The target is a bacterial esterase, or possibly one domain of it. Its binding site combines loops and neighboring strands, with small nonpolar residues flanked by arginines.

Target sequence: MGKRLAEPVSSERARELRVVGKYRVLFGDCDPMRVMYYGNYFRLFEVGRAELFRQHGHAFVHYIAQGLYLAVIEAQCRYLRPALYDDELEILAGFSEMSGARLRIDYLVRKSGGERVATGFTWHAVVNEQGRPVRLPQELRALLRHLLPASVAEGEDASD

Starting minibinder, 91 residues: GDEVLFQNEDLRLIRLEKSPGEDNFYLFAITKREPPVTEAQFNAAGEYLAENYFVVLLDIYGRLFLFVESEEEVPEAELKRDYDRVLAIIQ

Backbone model:
Amino acid sequence: MGKRLAEPVSSERARELRVVGKYRVLFGDCDPMRVMYYGNYFRLFEVGRAELFRQHGHAFVHYIAQGLYLAVIEAQCRYLRPALYDDELEILAGFSEMSGARLRIDYLVRKSGGERVATGFTWHAVVNEQGRPVRLPQELRALLRHLLPASVAEGEDASD
Amino acid sequence: GDEVLFQNEDLRLIRLEKSPGEDNFYLFAITKREPPVTEAQFNAAGEYLAENYFVVLLDIYGRLFLFVESEEEVPEAELKRDYDRVLAIIQ
């Protein structure tokens, strides 16, 4: 059976995510329509991902020093409302799924008043310096076991 | 380290180094360039391997891999049969 399309971040999942960072929309972030350029949301996801690692264990530079990288193999962003110059945004992120080969991180970007602006996810493979997949390191697997949502921990036959 | 078990110009099978107590991981690195492996062939190779293993299909900037996990060590003769079969599927 081929791979199904990855599930979007559900409204319920979005409610489970935690704030890991904040971002003030800059003049240079906006396009001619005076809204945040759509591509910048992936940069906001990166901010959230970096802070997620930093706040729950090791800054990602720790793994890079070991010659390990997270290659993005799939990314999705859904655009719910525009963000405008000078809006204060909250970046929420959480680890969603883990296996020996890959890791999913979910994101929500919202205005400081709670209004949702964008949701999305990234799927990652752990690769070495040559870009070849390697297993998730034991240290990282141990860390992530504490951070996965309870619904994933109750397990279906869909993965390991 | 990691060990290349079987390879030719089109396919490499690598046993990944593990710590004691961890599951066993094998990587089928598809190196065939002409003609390129189709999505259907890639999926078919994954389906074959999924009959006996947990399999993740990875496309990393066009580089195709079948990442295989097994709770028990797979005998080399079995891995050779899997290698030959995957090679046949992607031809």
């Amino acid at each position: 059976m081929g791979k199904r399309l990855a599930e979007p971040v559900s409204s319920e999942r979005a409610r489970e995510l935690r704030v890991v960072g904040k971002y003030r929309v800059l003049f240079g972030d906006c396009d001619p329509m005076r809204v945040m350029y759509y591509g910048n949301y992936f940069r906001l996801f990166e901010v959230g991902r970096a802070e997620l690692f930093r706040q729950h264990g090791h800054a990602f530079v720790h793994y890079i020093a070991q010659g390990l990288y997270l290659a993005v193999i799939e990314a999705q962003c859904r655009y719910l409302r525009p963000a405008l110059y000078d809006d204060e945004l909250e970046i929420l992120a959480g680890f969603s799924e883990m296996s020996g080969a890959r890791l999913r991180i979910d994101y929500l970007v919202r205005k400081s008043g709670g209004e949702r602006v964008a949701t999305g996810f990234t799927w990652h493979a752990v690769v070495n310096e040559q870009g070849r997949p390697v297993r998730l390191p034991q240290e990282l697997r141990a860390l992530l076991r504490h951070l996965l949502p309870a619904s994933v921990a109750e397990g279906e036959d869909a993965s390991d | 380290g990691d060990e290349v078990l079987f390879q030719n110009e089109d396919l490499r099978l690598i046993r990944l180094e593990k710590s004691p107590g961890e599951d066993n991981f094998y990587l089928f690195a598809i190196t065939k360039r002409e003609p390129p492996v189709t999505e259907a062939q890639f999926n078919a190779a994954g389906e074959y391997l999924a009959e006996n293993y947990f399999v993740v299909l990875l496309d990393i900037y066009g580089r195709l891999f079948l990442f295989v996990e097994s709770e028990e060590e797979v005998p080399e003769a079995e891995l050779k049969r899997d290698y030959d079969r995957v090679l046949a599927i992607i031809q």

All structures and outcomes are computed predictions, not measurements.

Initially, the binder's strands cover target Gly100, Ala101 and Pro133, while its acidic loop residues pair with target Arg132 and Arg135. Each design is made from and compared with the baseline, the best design up to that point.

## Design 1: E22D

Binder Glu22 sits in a loop and forms a salt bridge with target Arg135. Shortening it to aspartate leaves the ranking about the same, so the baseline stands. Asp22 keeps the bridge, suggesting that either acid can reach the arginine.

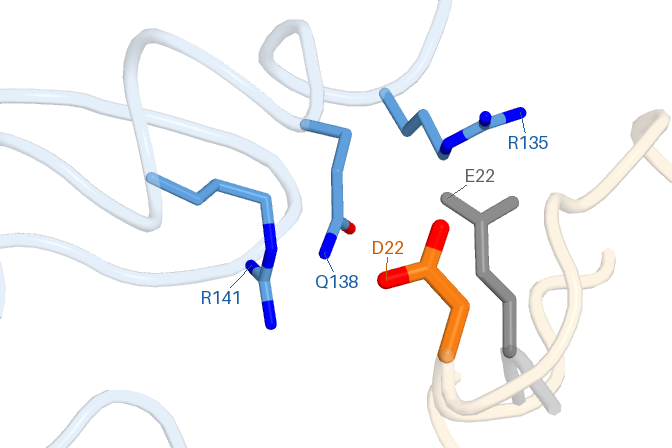
E22D near target Arg135, Gln138 and Arg141, with the old side chain in gray, the new one in orange and target residues in blue. These views use one predicted model apiece and draw its polar contacts as dashes; the text follows the consensus of the predictions, so the two can differ.

## Design 2: D2W

Binder loop residue Asp2 forms a salt bridge with target Arg132. With tryptophan in its place, the design scores below the baseline and is set aside. Trp2 cannot be placed reliably, and the loss of the charge pair is a plausible cause of the decline.

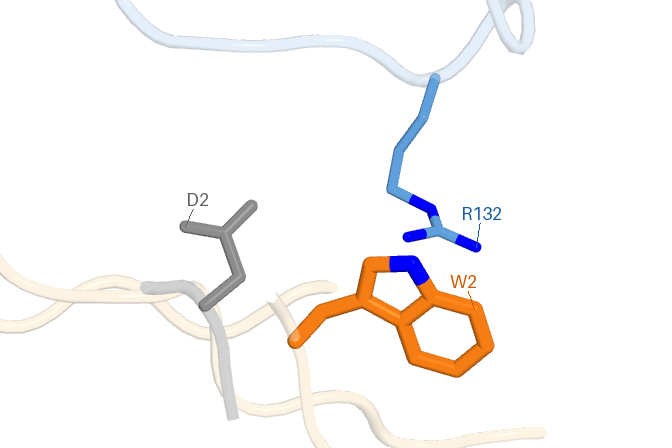
D2W beside target Arg132.

## Design 3: E17D+E47K

Binder loop residue Glu17 hydrogen-bonds through its backbone to target Arg135, while Glu47, in helix 1, has no persistent partner on the target. The pair ranks level with the baseline and is not kept. Neither new residue holds a steady contact, so the lost hydrogen bond may contribute little.

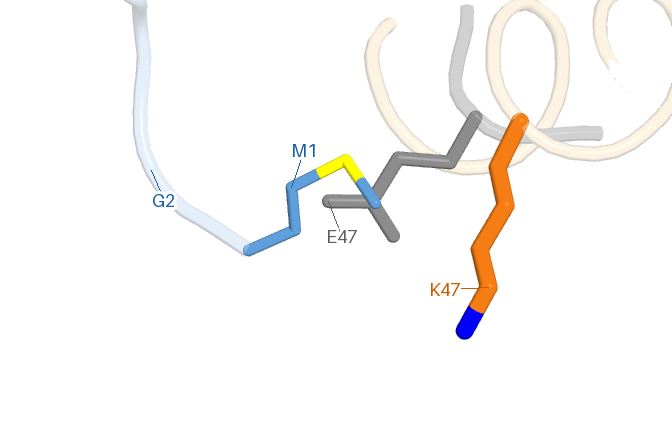
E47K, shown with target Met1 and Gly2.

## Design 4: F25V+E47K

Phe25, on binder strand 3, rests against target Gly100 and Arg135, whereas Glu47 does not engage the target. Predicted affinity increases, and both mutations enter the baseline.

Val25 touches only Arg135, which gains packing from binder Glu22 and a hydrogen bond from the backbone of binder Asp23. Lys47 makes no lasting contact. Removing the ring may let the loop settle around the arginine, although neither mutation is tested alone.

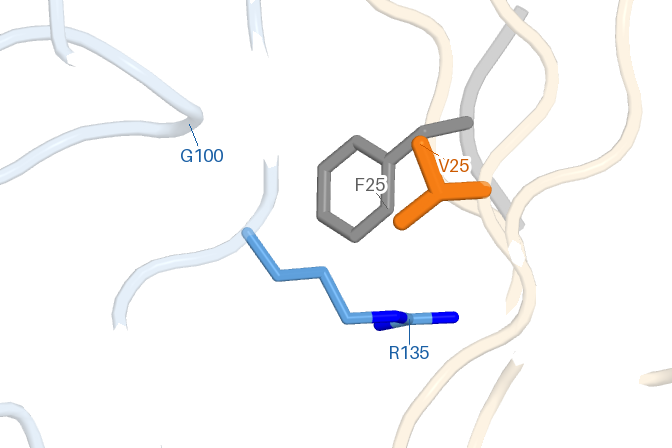
F25V beside target Gly100 and Arg135.

## Design 5: E22D+N43E

Binder Glu22 now both packs against and pairs with target Arg135; Asn43, in helix 1, has no stable target contact. The double mutant scores about the same and is not retained. Asp22 keeps both interactions and adds a salt bridge to target Arg141 and a hydrogen bond to Gln138, while Glu43 stays unengaged. The cost of stripping water from these polar groups may offset the added bonds.

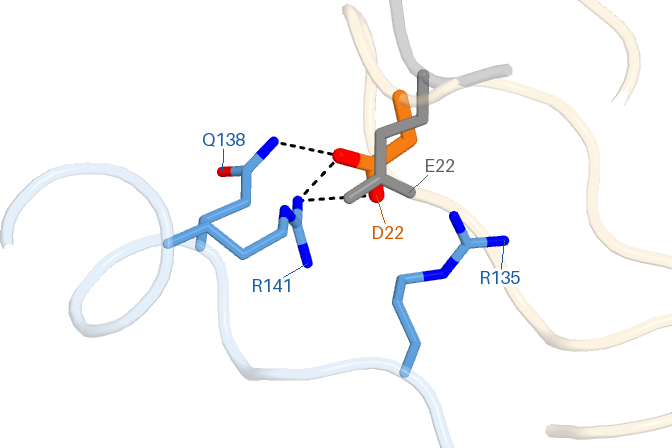
E22D with target Arg135, Gln138 and Arg141.

## Design 6: L57S

Leu57, on binder strand 4, only grazes target Arg102. Serine is expected neither to help nor to hurt, and leucine stays. Ser57 makes the same marginal contact, consistent with a minor role at the interface.

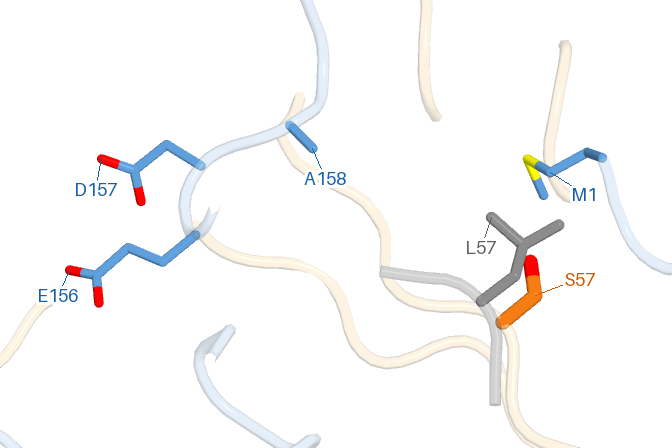
L57S, shown with target Met1, Glu156, Asp157 and Ala158.

## Design 7: D2A+L16P

Both mutations fall in binder loops, where Asp2 pairs with target Arg132 and Leu16 brushes the stretch from Arg132 to Arg135. The design ranks worse and is dropped.

Neither replacement maintains a target contact, and binder Arg12 now lies near the like-charged Arg132. Target Arg135 gains a salt bridge to binder Glu69 but loses its hydrogen bond with Glu17 and its packing with Glu22 and Val25. The missing acid, a loop constrained by proline, or both could be responsible.

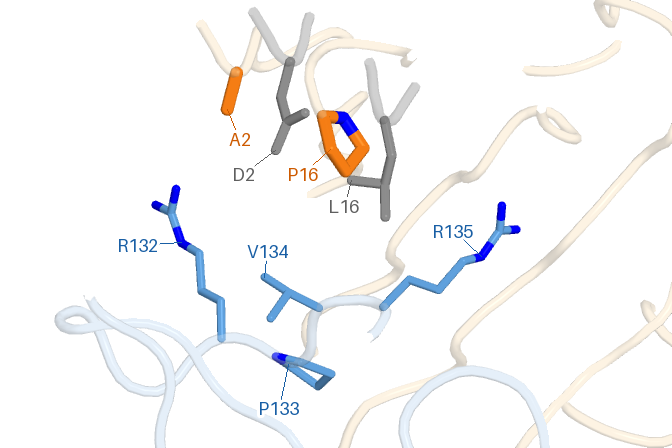
D2A+L16P along target Arg132, Pro133, Val134 and Arg135.

## Design 8: F67W

Phe67, on binder strand 5, lies over target Gly100, Ala101 and Pro133. The tryptophan variant scores above the baseline and replaces it.

Trp67 preserves those contacts and extends to target Val134 and Arg135, while binder Tyr61 gains packing against target Ala71. Glycine and alanine leave the target backbone accessible to a flat ring, and the larger indole probably covers this surface more fully.

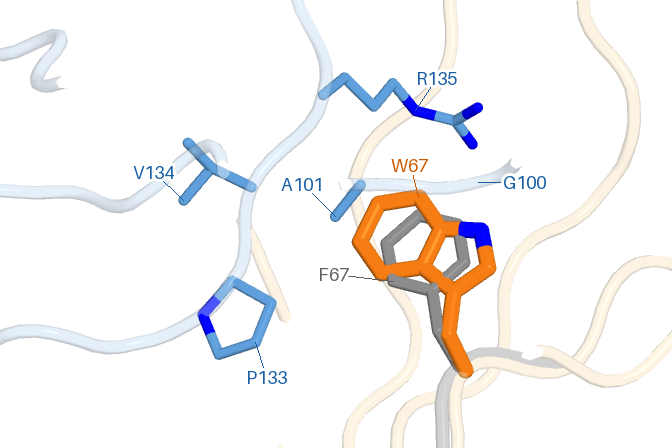
F67W with target Gly100, Ala101, Pro133, Val134 and Arg135.

## Design 9: V56E

Val56, on binder strand 4, leans against target Arg102. Glutamate here is expected to help, and it is carried forward.

Glu56 forms a salt bridge with Arg102, packs against it and Gly100, and hydrogen-bonds to target Ser99 and the backbone of Ala101. Binder Leu16 also comes to rest on target Val134. The gain likely arises because a carboxylate can satisfy charged and polar groups that valine cannot.

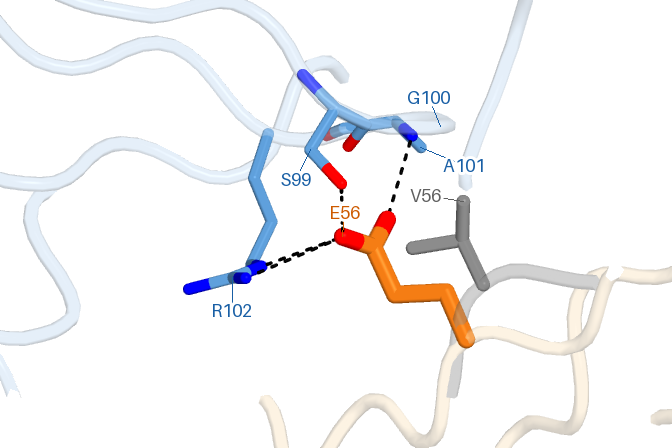
V56E beside target Ser99, Gly100, Ala101 and Arg102.

## Design 10: E56H

Histidine replaces binder Glu56, which contacts the target from Ser99 through Arg102. Predicted affinity decreases, so glutamate remains.

His56 hydrogen-bonds to Ser99 and packs against it and Gly100, but lacks the Arg102 salt bridge and the Ala101 backbone bond. Elsewhere, binder Glu22 releases target Arg135, although binder Tyr61 gains contact with target Val72. A mostly neutral ring appears to be a poor substitute for the negative charge.

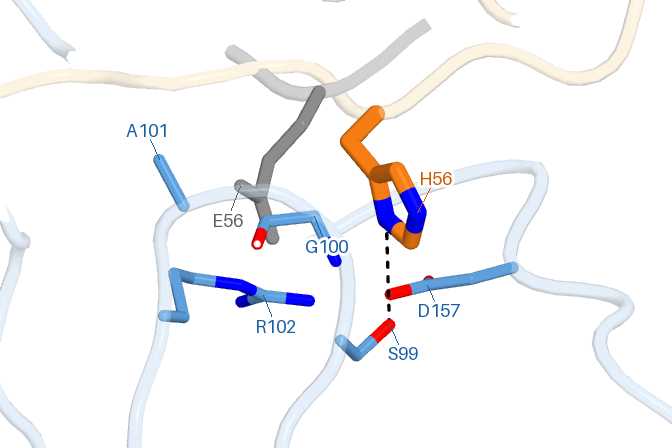
E56H with target Ser99 through Arg102 and Asp157.

## Design 11: E22K+F65K

Binder Glu22 pairs with target Arg135, and Phe65, on strand 5, covers target Arg132 and Pro133. With lysine at both positions, the design scores far below the baseline and is discarded.

Lys22 has no steady partner, Lys65 retains only Pro133, and binder Arg63 loses its hydrogen bond to the backbone of target Gln130. New packing by binder Asp2 on Arg132 and Ser19 on Arg135 does not compensate. Repulsion from the arginines and reduced aromatic coverage are both plausible causes, but the mutations' shares cannot be separated.

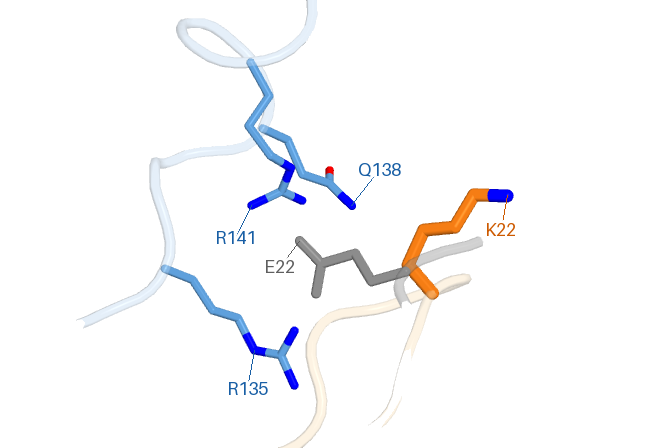
E22K near target Arg135, Gln138 and Arg141.

## Design 12: D23K

Binder loop residue Asp23 uses its backbone to hydrogen-bond with target Arg135. Predicted affinity is essentially unchanged with lysine, and the baseline holds. The bond persists, presumably because it does not require a particular side chain. An added hydrogen bond from the backbone of binder Pro20 to target Gln138 brings no evident benefit.

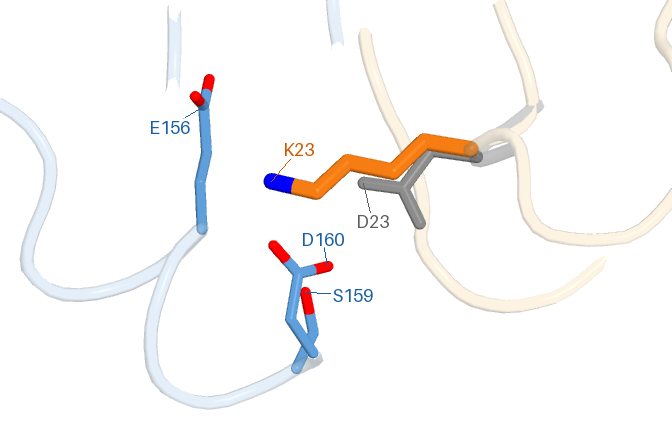
D23K, shown with target Glu156, Ser159 and Asp160.

## Design 13: E71H

Glu71 lies in a binder loop without a consistent target contact. The histidine variant ranks alongside the baseline and is not adopted. His71 is equally unengaged, which probably accounts for the tolerance.

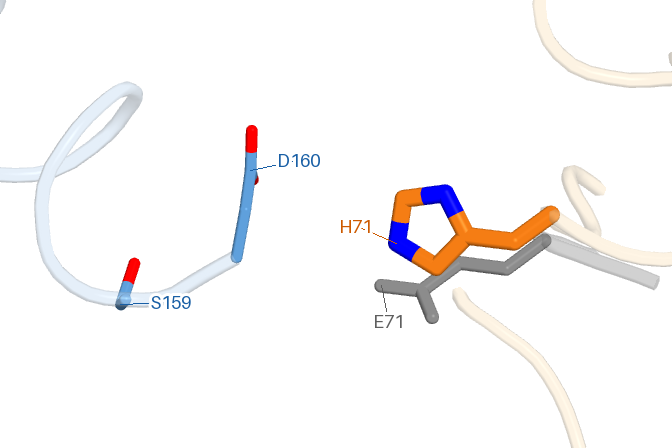
E71H, shown with target Ser159 and Asp160.

## Design 14: F54S

Phe54, on binder strand 4, makes glancing contact with target Ser99 and Gly100. Serine makes no appreciable difference to the ranking, so phenylalanine stays. Ser54 loses these contacts, while binder Glu56 adds packing with Ser99 and a hydrogen bond to the Gly100 backbone. The ring seems to add little at the interface.

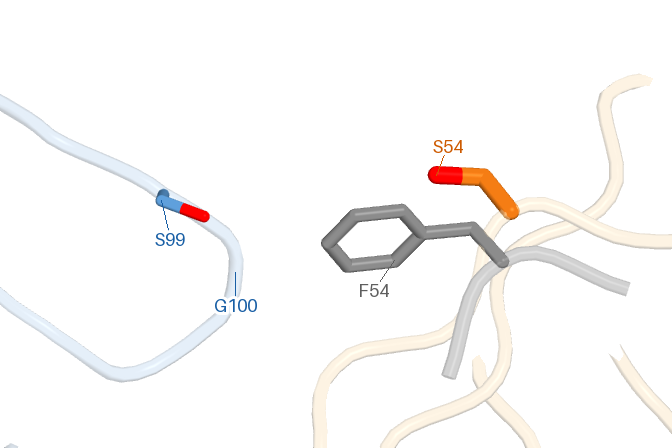
F54S beside target Ser99 and Gly100.

## Design 15: E22G+D23N

Both binder loop residues engage target Arg135, Glu22 through packing and a salt bridge and Asp23 through its backbone. The design scores on a par with the baseline and does not replace it.

Gly22 only skims target Arg135 and Arg141, while Asn23 preserves the backbone bond. Binder Ser19 now packs against Arg135 and hydrogen-bonds to Arg141, and binder Pro20 meets target Gln138. These contacts may make up for the missing salt bridge.

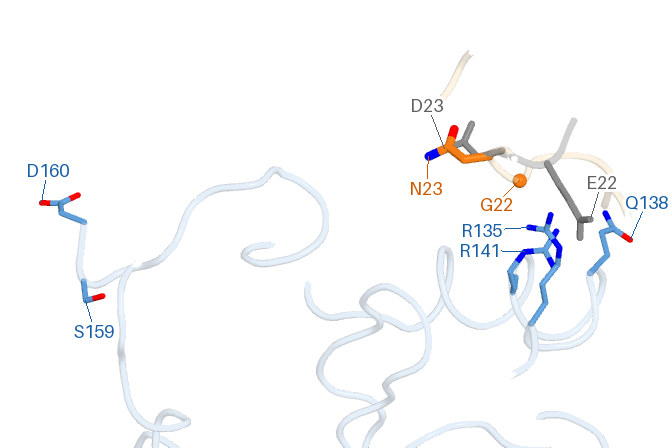
E22G+D23N with target Arg135, Gln138, Arg141, Ser159 and Asp160.

## Best design and target preferences

The best design is Design 9, which carries F25V+E47K+V56E+F67W. It ranks far better than the start, and its interface is predicted with confidence.

Final sequence: GDEVLFQNEDLRLIRLEKSPGEDNVYLFAITKREPPVTEAQFNAAGKYLAENYFVELLDIYGRLFLWVESEEEVPEAELKRDYDRVLAIIQ

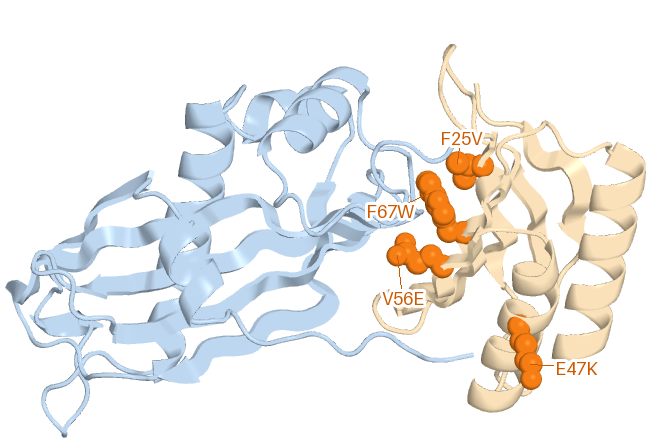
The whole final complex, with the target in pale blue, the binder in pale orange and side chains that differ from the start as orange spheres.

The predictions favor a nonpolar binder face centered on target Pro133, supplied here by Leu27, Leu58, Ile60, Phe65 and Trp67. Two preferences rest on single-mutation gains. Binder position 67 favors tryptophan over phenylalanine, spanning target Gly100, Ala101 and Pro133 through Arg135. Position 56 favors glutamate over valine or histidine, matching target Arg102 and the adjacent polar groups. Valine at binder position 25 is also favored, though only tested together with Lys47.

Around this face, the predictions favor keeping an acid at binder position 2 opposite target Arg132, since both designs lacking it rank worse. Binder positions 22 and 23 are more permissive: the first tolerates aspartate, or glycine alongside Asn23, and the second interacts through its backbone. The substitutions tried at positions 54, 57 and 71 matter little. The changes to avoid are D2W, E56H, D2A+L16P and above all E22K+F65K, which trades an acid and an aromatic ring for positive charges facing an arginine-rich site.